The binder covers a patch of Immunity protein 53, from Bacillota, that is built mostly of loops and mixes aromatic side chains with charged ones.

Target sequence: MKKAIIYWFSEAEGGRKAPPKGTEYYPTTEILDDGNIWSLAIKFDRTNPTQNKMIDNCEVCFLFDNAPQHLLSSNTELIICEGPHKVGKMIIK

The binder is a nanobody, with three binding loops called CDR1, CDR2 and CDR3.

Starting sequence: QLQLVESGGGLVQAGGSMRLSCAASRNVYDYLVGWHRQAPGKQRELVAKILYDMTQYADSVKGRFTISRDNTKNTVYLQMNSLKVEDTAVYYCAAVKSGGSERYWGQGTQVTVSS

Modelled complex:
Amino acid sequence: MKKAIIYWFSEAEGGRKAPPKGTEYYPTTEILDDGNIWSLAIKFDRTNPTQNKMIDNCEVCFLFDNAPQHLLSSNTELIICEGPHKVGKMIIK
Amino acid sequence: QLQLVESGGGLVQAGGSMRLSCAASRNVYDYLVGWHRQAPGKQRELVAKILYDMTQYADSVKGRFTISRDNTKNTVYLQMNSLKVEDTAVYYCAAVKSGGSERYWGQGTQVTVSS
């Protein structure tokens, strides 16, 4: 898995009311240049719980191995989604 | 709330086949559903998963196990062929909604493969 930072969009921007609870989270990408949406598996580092704007030291991978793995290269930015809703920006470390 | 109930386990001879069922209390097309197994003294391991029309398998079961879903019955299956003694475990289904973080577990079903 790769390390990442997630910056949450505000509720006014269409994001979540509050960050996801728990240690695991399964959002998607937006529609990518290949026309596909890919599912993500994210593990939160809960040693420093809950900021409204961001969470650091997340671990991330694609849920399925046939996904475009280069999108998890260092300094890549991905919009993360829950269905049609864009909920945040993820930056790969 | 999601409830999951596994069935179909039992005793089977090595080389045999068995199909497990995971009955869900609602449609699970947009849930990541996984079959996990736990052998005595070992950690629980994922063996197969399905979300929408995508599937993936652990290397230890590739070519022998098939995960599938019947949306009309809210049921996820694990077809296990060419069973080995090493496949002996309690098999659990688990599910988490896409975009969610809460994982639901079934109670498990025992599979015993005899030589």

All structures and binding outcomes here are predicted by computation, not measured. Residues are numbered sequentially along each chain, not by an antibody scheme. Each variant is made from the current lead, initially the starting design.

## Variant 1: positions 51 and 101

Binder Leu51 in CDR2 rests against target Phe64, while Ser101 in CDR3 skims target Pro20, Lys21, Glu24 and Tyr25. Could p.Leu51Val with p.Ser101Asn cost the binder some grip?

Yes, the predicted grip loosens. The variant cannot be placed reliably on the target, and neither substitution can be blamed alone.

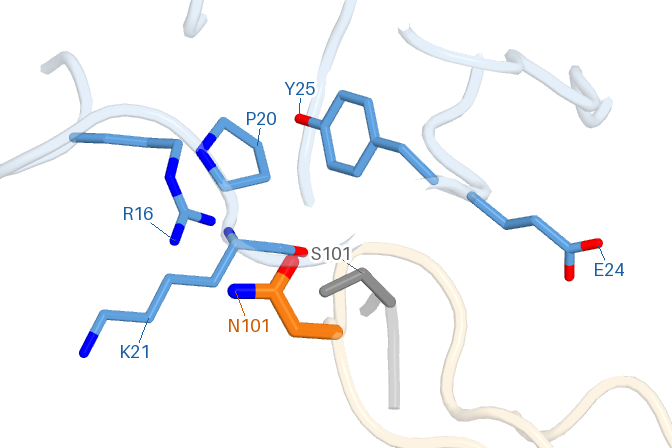
Binder p.Ser101Asn is overlaid on the earlier pose, old side chain gray and new orange, with target residues including Lys21 and Glu24 in blue. Dashes in these pictures mark polar contacts in a single prediction; the text follows the consensus of the predictions, so the two can differ.

## Variant 2: positions 96 and 100

In the binder's CDR3, Val96 leans on target Tyr26, and Gly100 shares a backbone hydrogen bond with it. Is binding better after p.Val96Ile and p.Gly100Glu, or not?

It is predicted to be worse, with no dependable structure. Losing glycine's flexibility might strain that bond, though the pairing leaves the cause open.

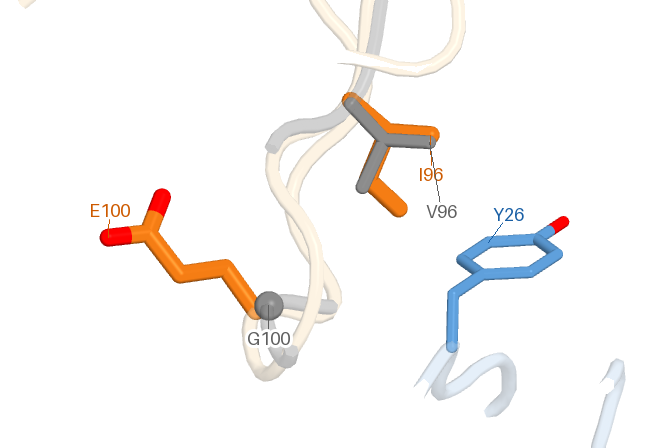
Binder p.Val96Ile and p.Gly100Glu appear beside target Tyr26.

## Variant 3: position 98

Binder Ser98 in CDR3 grazes target Tyr26 and Thr28. Is the p.Ser98Leu variant a stronger binder than the current lead?

No, it is modelled as weaker. Its contacts are uncertain, but the loop as it sits in this design may accommodate leucine poorly.

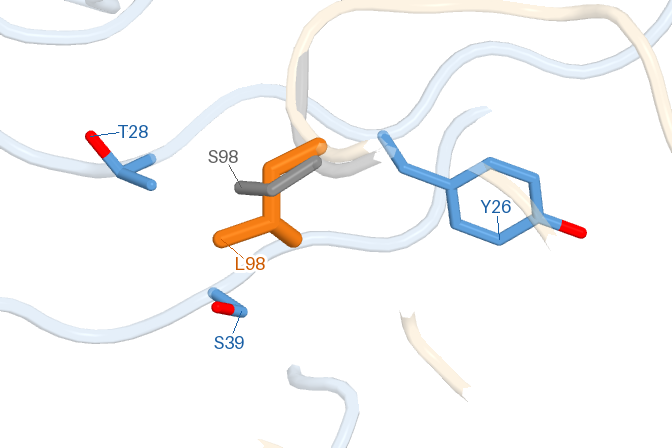
Binder p.Ser98Leu is shown with target Tyr26, Thr28 and Ser39.

## Variant 4: position 32

Binder Leu32 in CDR1 nestles against target Tyr26 and Leu63. Could p.Leu32Thr weaken the binder's hold?

Yes, the computed hold slackens. No clear binding arrangement emerges; shorter, more polar threonine probably covers these hydrophobic neighbors less well.

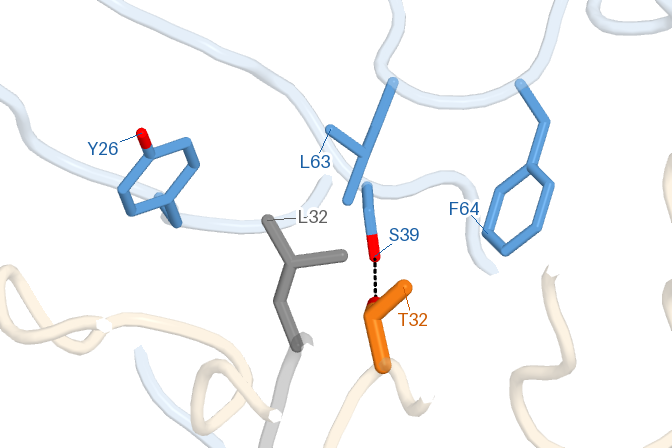
Binder p.Leu32Thr appears with target Tyr26, Leu63 and Phe64.

## Variant 5: positions 55 and 101

Binder Thr55 in CDR2 brushes target Phe64, and binder Ser101 lightly meets the target loop around Lys21. Does binding improve after p.Thr55Ser and p.Ser101Arg, or not?

It worsens in the prediction. With faint contacts before and no reliable ones after, the loss goes unexplained.

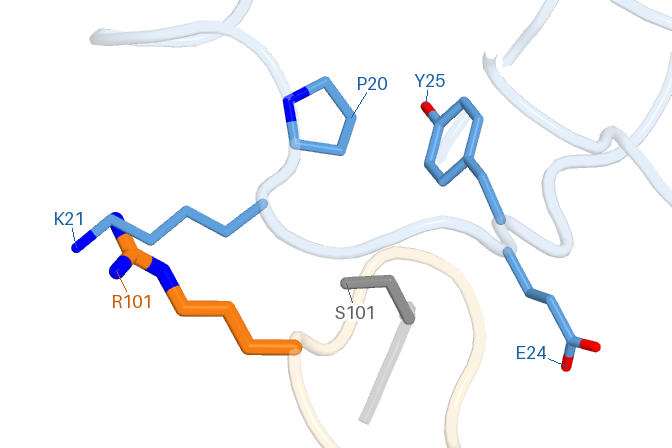
Binder p.Ser101Arg is overlaid on the earlier pose near target Pro20, Lys21, Glu24 and Tyr25.

## Variant 6: positions 54 and 98

Binder Met54 in CDR2 lies against target Phe64, while binder Ser98 just reaches target Tyr26 and Thr28. Do p.Met54Gly and p.Ser98Ala make a stronger binder?

No, the prediction is a weaker one, of uncertain placement. Glycine leaves no side chain to meet Phe64 and may loosen CDR2, but the alanine could also contribute.

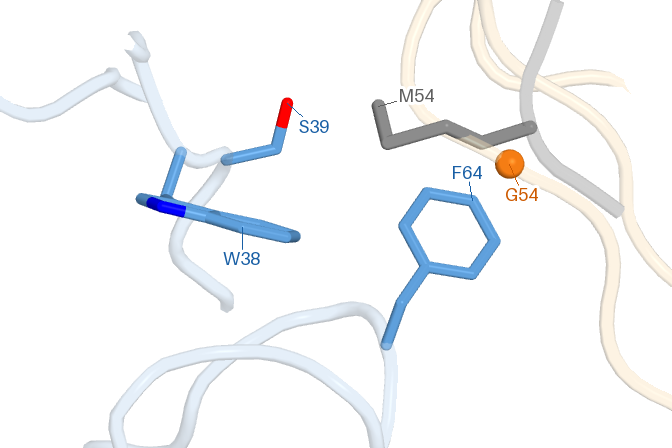
Binder p.Met54Gly is shown with target Trp38, Ser39 and Phe64.

## Variant 7: position 97

Binder Lys97 in CDR3 has no lasting contact with the target. Could p.Lys97Glu cost some grip?

No, the predicted grip tightens, and this variant becomes the current lead. Glu97 only grazes target Tyr26, too little to explain the gain. The charge reversal may act indirectly, perhaps on the loop's shape.

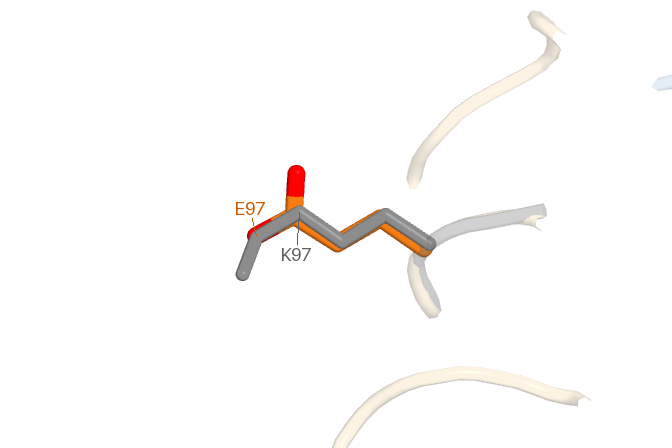
Binder p.Lys97Glu appears with no target residue close enough to draw.

## Variant 8: position 101

In the current lead, binder Ser101 hydrogen-bonds to the backbone of target Lys21. Is binding better after p.Ser101Thr, or not?

It is computed to be worse, and the new contacts are unclear. Threonine keeps a hydroxyl, but its extra methyl group may hinder the geometry that bond needs.

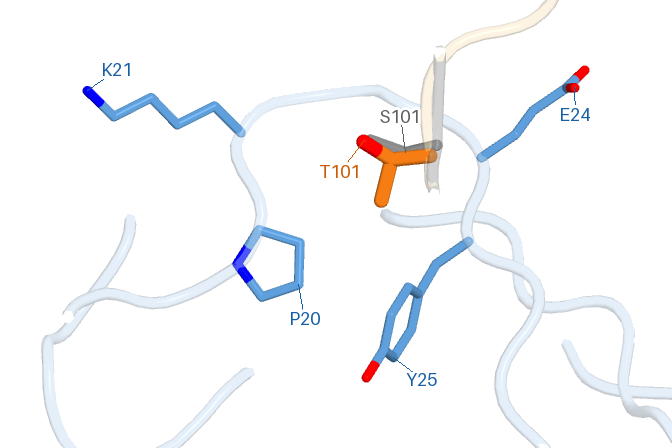
Binder p.Ser101Thr is shown with target Pro20, Lys21, Glu24 and Tyr25.

## Variant 9: position 103

Binder Arg103 in CDR3 forms a salt bridge with target Glu24 and a hydrogen bond with target Tyr26. Is the p.Arg103Ile variant stronger than the current lead?

No, it is predicted to be far weaker, with no settled position on the target. Isoleucine can supply neither interaction, and losing the positive charge opposite Glu24 is a likely cause.

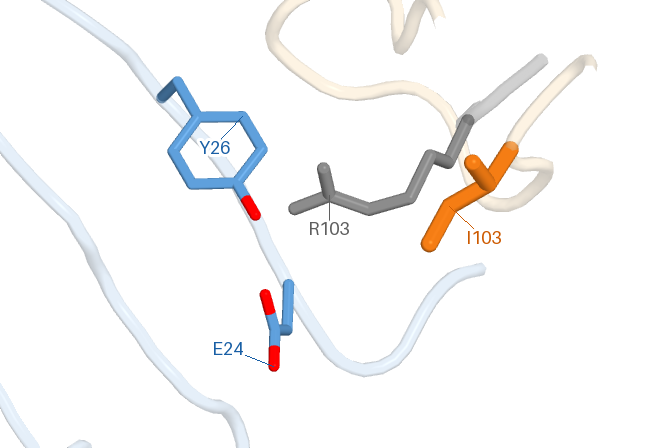
Binder p.Arg103Ile appears beside target Glu24 and Tyr26.

## Variant 10: position 56

Binder Gln56 in CDR2 presses against target Phe64 and Asp65, hydrogen-bonding to both the backbone and side chain of Asp65. Could p.Gln56Asn loosen the binder's hold?

Yes, the modelled hold loosens sharply. No trustworthy structure results, but asparagine carries the same amide on a shorter arm, suggesting that reach matters here.

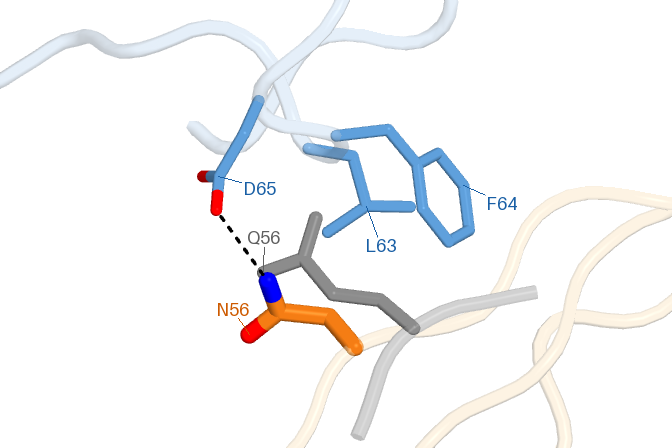
Binder p.Gln56Asn is shown with target Leu63, Phe64 and Asp65.

## Variant 11: position 98

Binder Ser98 still makes only glancing contact with target Tyr26 and Thr28. Does p.Ser98Asn improve binding, or not?

Predicted binding is far worse. The variant has no reliable placement, and serine's faint contacts do not account for so large a drop.

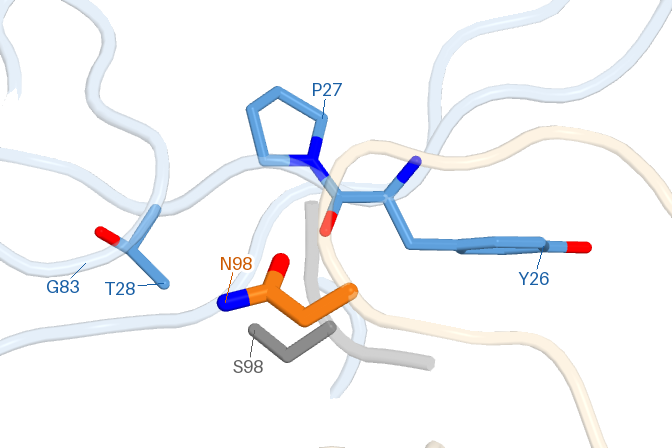
Binder p.Ser98Asn appears with target Tyr26, Pro27, Thr28 and Gly83.

## Variant 12: position 99

Binder Gly99 in CDR3 hydrogen-bonds to target Tyr26, backbone to backbone. Is the p.Gly99Tyr variant a stronger binder than the current lead?

Yes, it is predicted to be stronger and takes over as lead. Tyr99 lies against target Tyr25, Pro27 and Glu82 and hydrogen-bonds to the backbone of target Gly83. Its ring probably helps by covering surface that glycine cannot reach.

Other binder contacts shift too: Ser98 now makes a backbone bond with Tyr26, Gly100 and Arg103 lose their hydrogen bonds to it, and Leu51 gains contact with target Leu63.

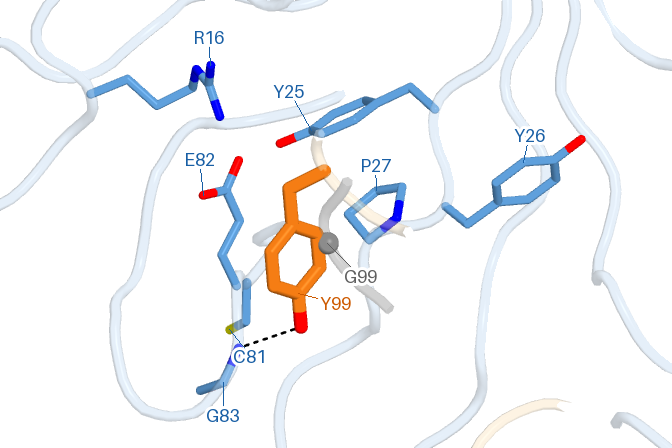
Binder p.Gly99Tyr is shown with target Tyr25, Tyr26, Pro27, Glu82 and Gly83.

## Variant 13: positions 54 and 101

Binder Met54 sits against target Phe64, and binder Ser101 now skims target Lys21 and Gly22. Could p.Met54Trp with p.Ser101Trp cost some grip?

Yes, the computed grip is much looser, and the contacts are unresolved. Either bulky ring might crowd the interface, but their effects cannot be separated.

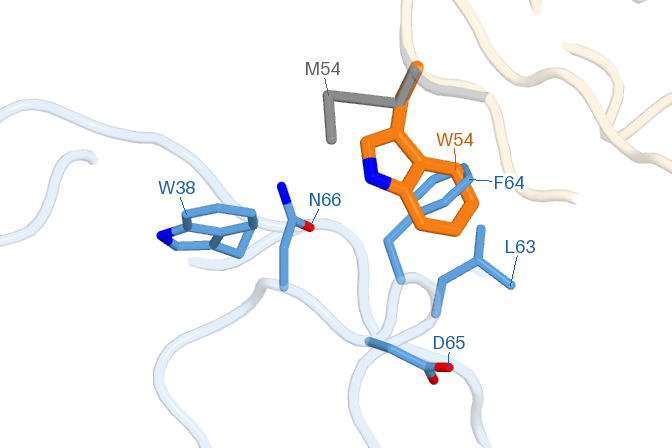
Binder p.Met54Trp is overlaid on the earlier pose near target Trp38, Phe64 and Asp65.

## Variant 14: position 98

Binder Ser98 now rests on target Tyr26 as well as bonding to its backbone. Is binding better after p.Ser98Leu, or not?

It is predicted to be far better, making this the current lead. Leu98 keeps both interactions, binder Gly100 gains a backbone bond with target Gly22, and binder Leu51 loses contact with target Leu63.

The same substitution hurts in variant 3. With Glu97 and Tyr99 present, the loop probably holds position 98 where a larger hydrophobic side chain can lie usefully against Tyr26.

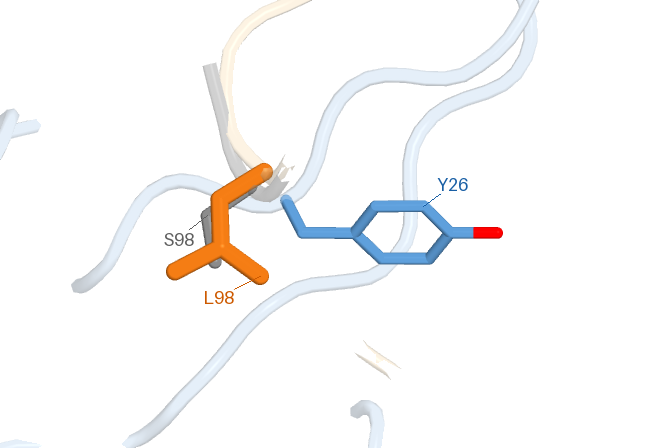
Binder p.Ser98Leu appears beside target Tyr26.

## Variant 15: position 99

Binder Tyr99 contacts target Tyr25, Tyr26 and Glu82 and bonds to the backbone of target Gly83. Does the reversion p.Tyr99Gly give a stronger binder?

No, it is modelled as far weaker, with no dependable fit. Tyrosine's own contacts likely matter, and it may also support the loop arrangement that suits Leu98.

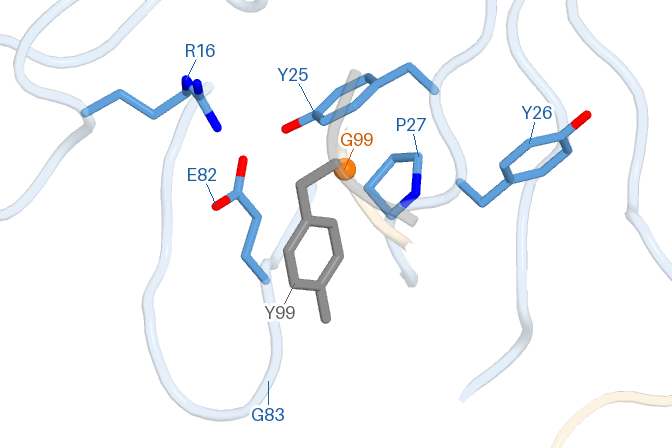
Binder p.Tyr99Gly is overlaid on the earlier pose near target Tyr25, Tyr26, Glu82 and Gly83.

## Variant 16: positions 54 and 96

Binder Met54 meets target Phe64, and binder Val96 meets target Tyr26. Could p.Met54Ser with p.Val96Ile weaken the hold?

No, the predicted hold tightens, and this variant becomes the current lead. Both new residues keep those partners, while binder Gly100 loses its bond to target Gly22. Isoleucine may cover Tyr26 more fully, or serine may fit more easily beside Phe64, but neither is tested alone.

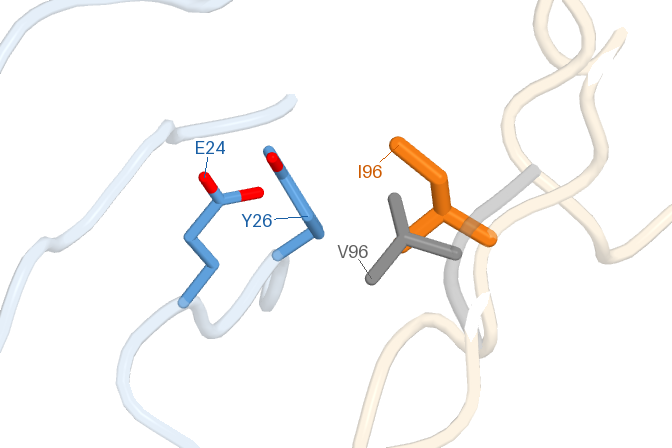
Binder p.Val96Ile is shown with target Glu24 and Tyr26.

## What this target wants

Variant 16 is the best design overall, predicted to bind far better than the start. It carries p.Met54Ser, p.Val96Ile, p.Lys97Glu, p.Ser98Leu and p.Gly99Tyr.

Final sequence: QLQLVESGGGLVQAGGSMRLSCAASRNVYDYLVGWHRQAPGKQRELVAKILYDSTQYADSVKGRFTISRDNTKNTVYLQMNSLKVEDTAVYYCAAIELYGSERYWGQGTQVTVSS

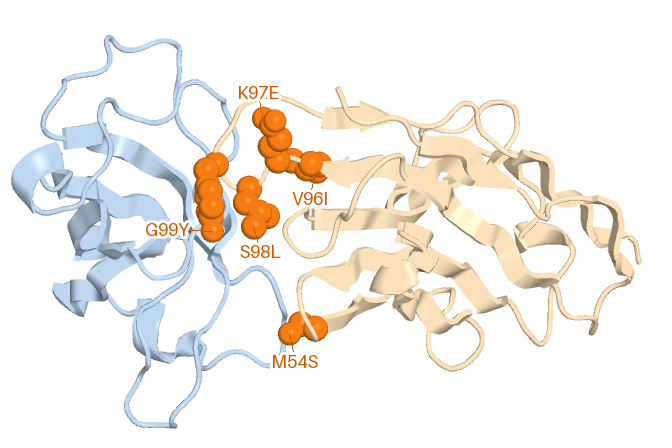
The final complex shows the target in pale blue and the binder in pale orange, with side chains that differ from the start as orange spheres.

The predictions favor hydrophobic cover for target Tyr26, supplied by binder Leu32, Ile96 and Leu98, with a backbone hydrogen bond from position 98. They also favor tyrosine at binder position 99, reaching target Tyr25, Glu82 and Gly83, and positively charged Arg103 opposite target Glu24. Glutamate is preferred to lysine at binder position 97, and Leu98 helps only in the design that already has Glu97 and Tyr99.

Around target Leu63 and Phe64, the favored design keeps hydrophobic binder Leu51 and the long side chain of Lys49, which hydrogen-bonds to the Leu63 backbone. Small Ser54 suffices beside them, while binder position 56 appears to need glutamine's reach to target Asp65.

The predictions argue against shortening binder Gln56, making Arg103 hydrophobic, removing the Tyr99 ring, or placing threonine at 32 or asparagine at 98. Every variant that enlarges binder Ser101 also fares worse, although only threonine is tested alone.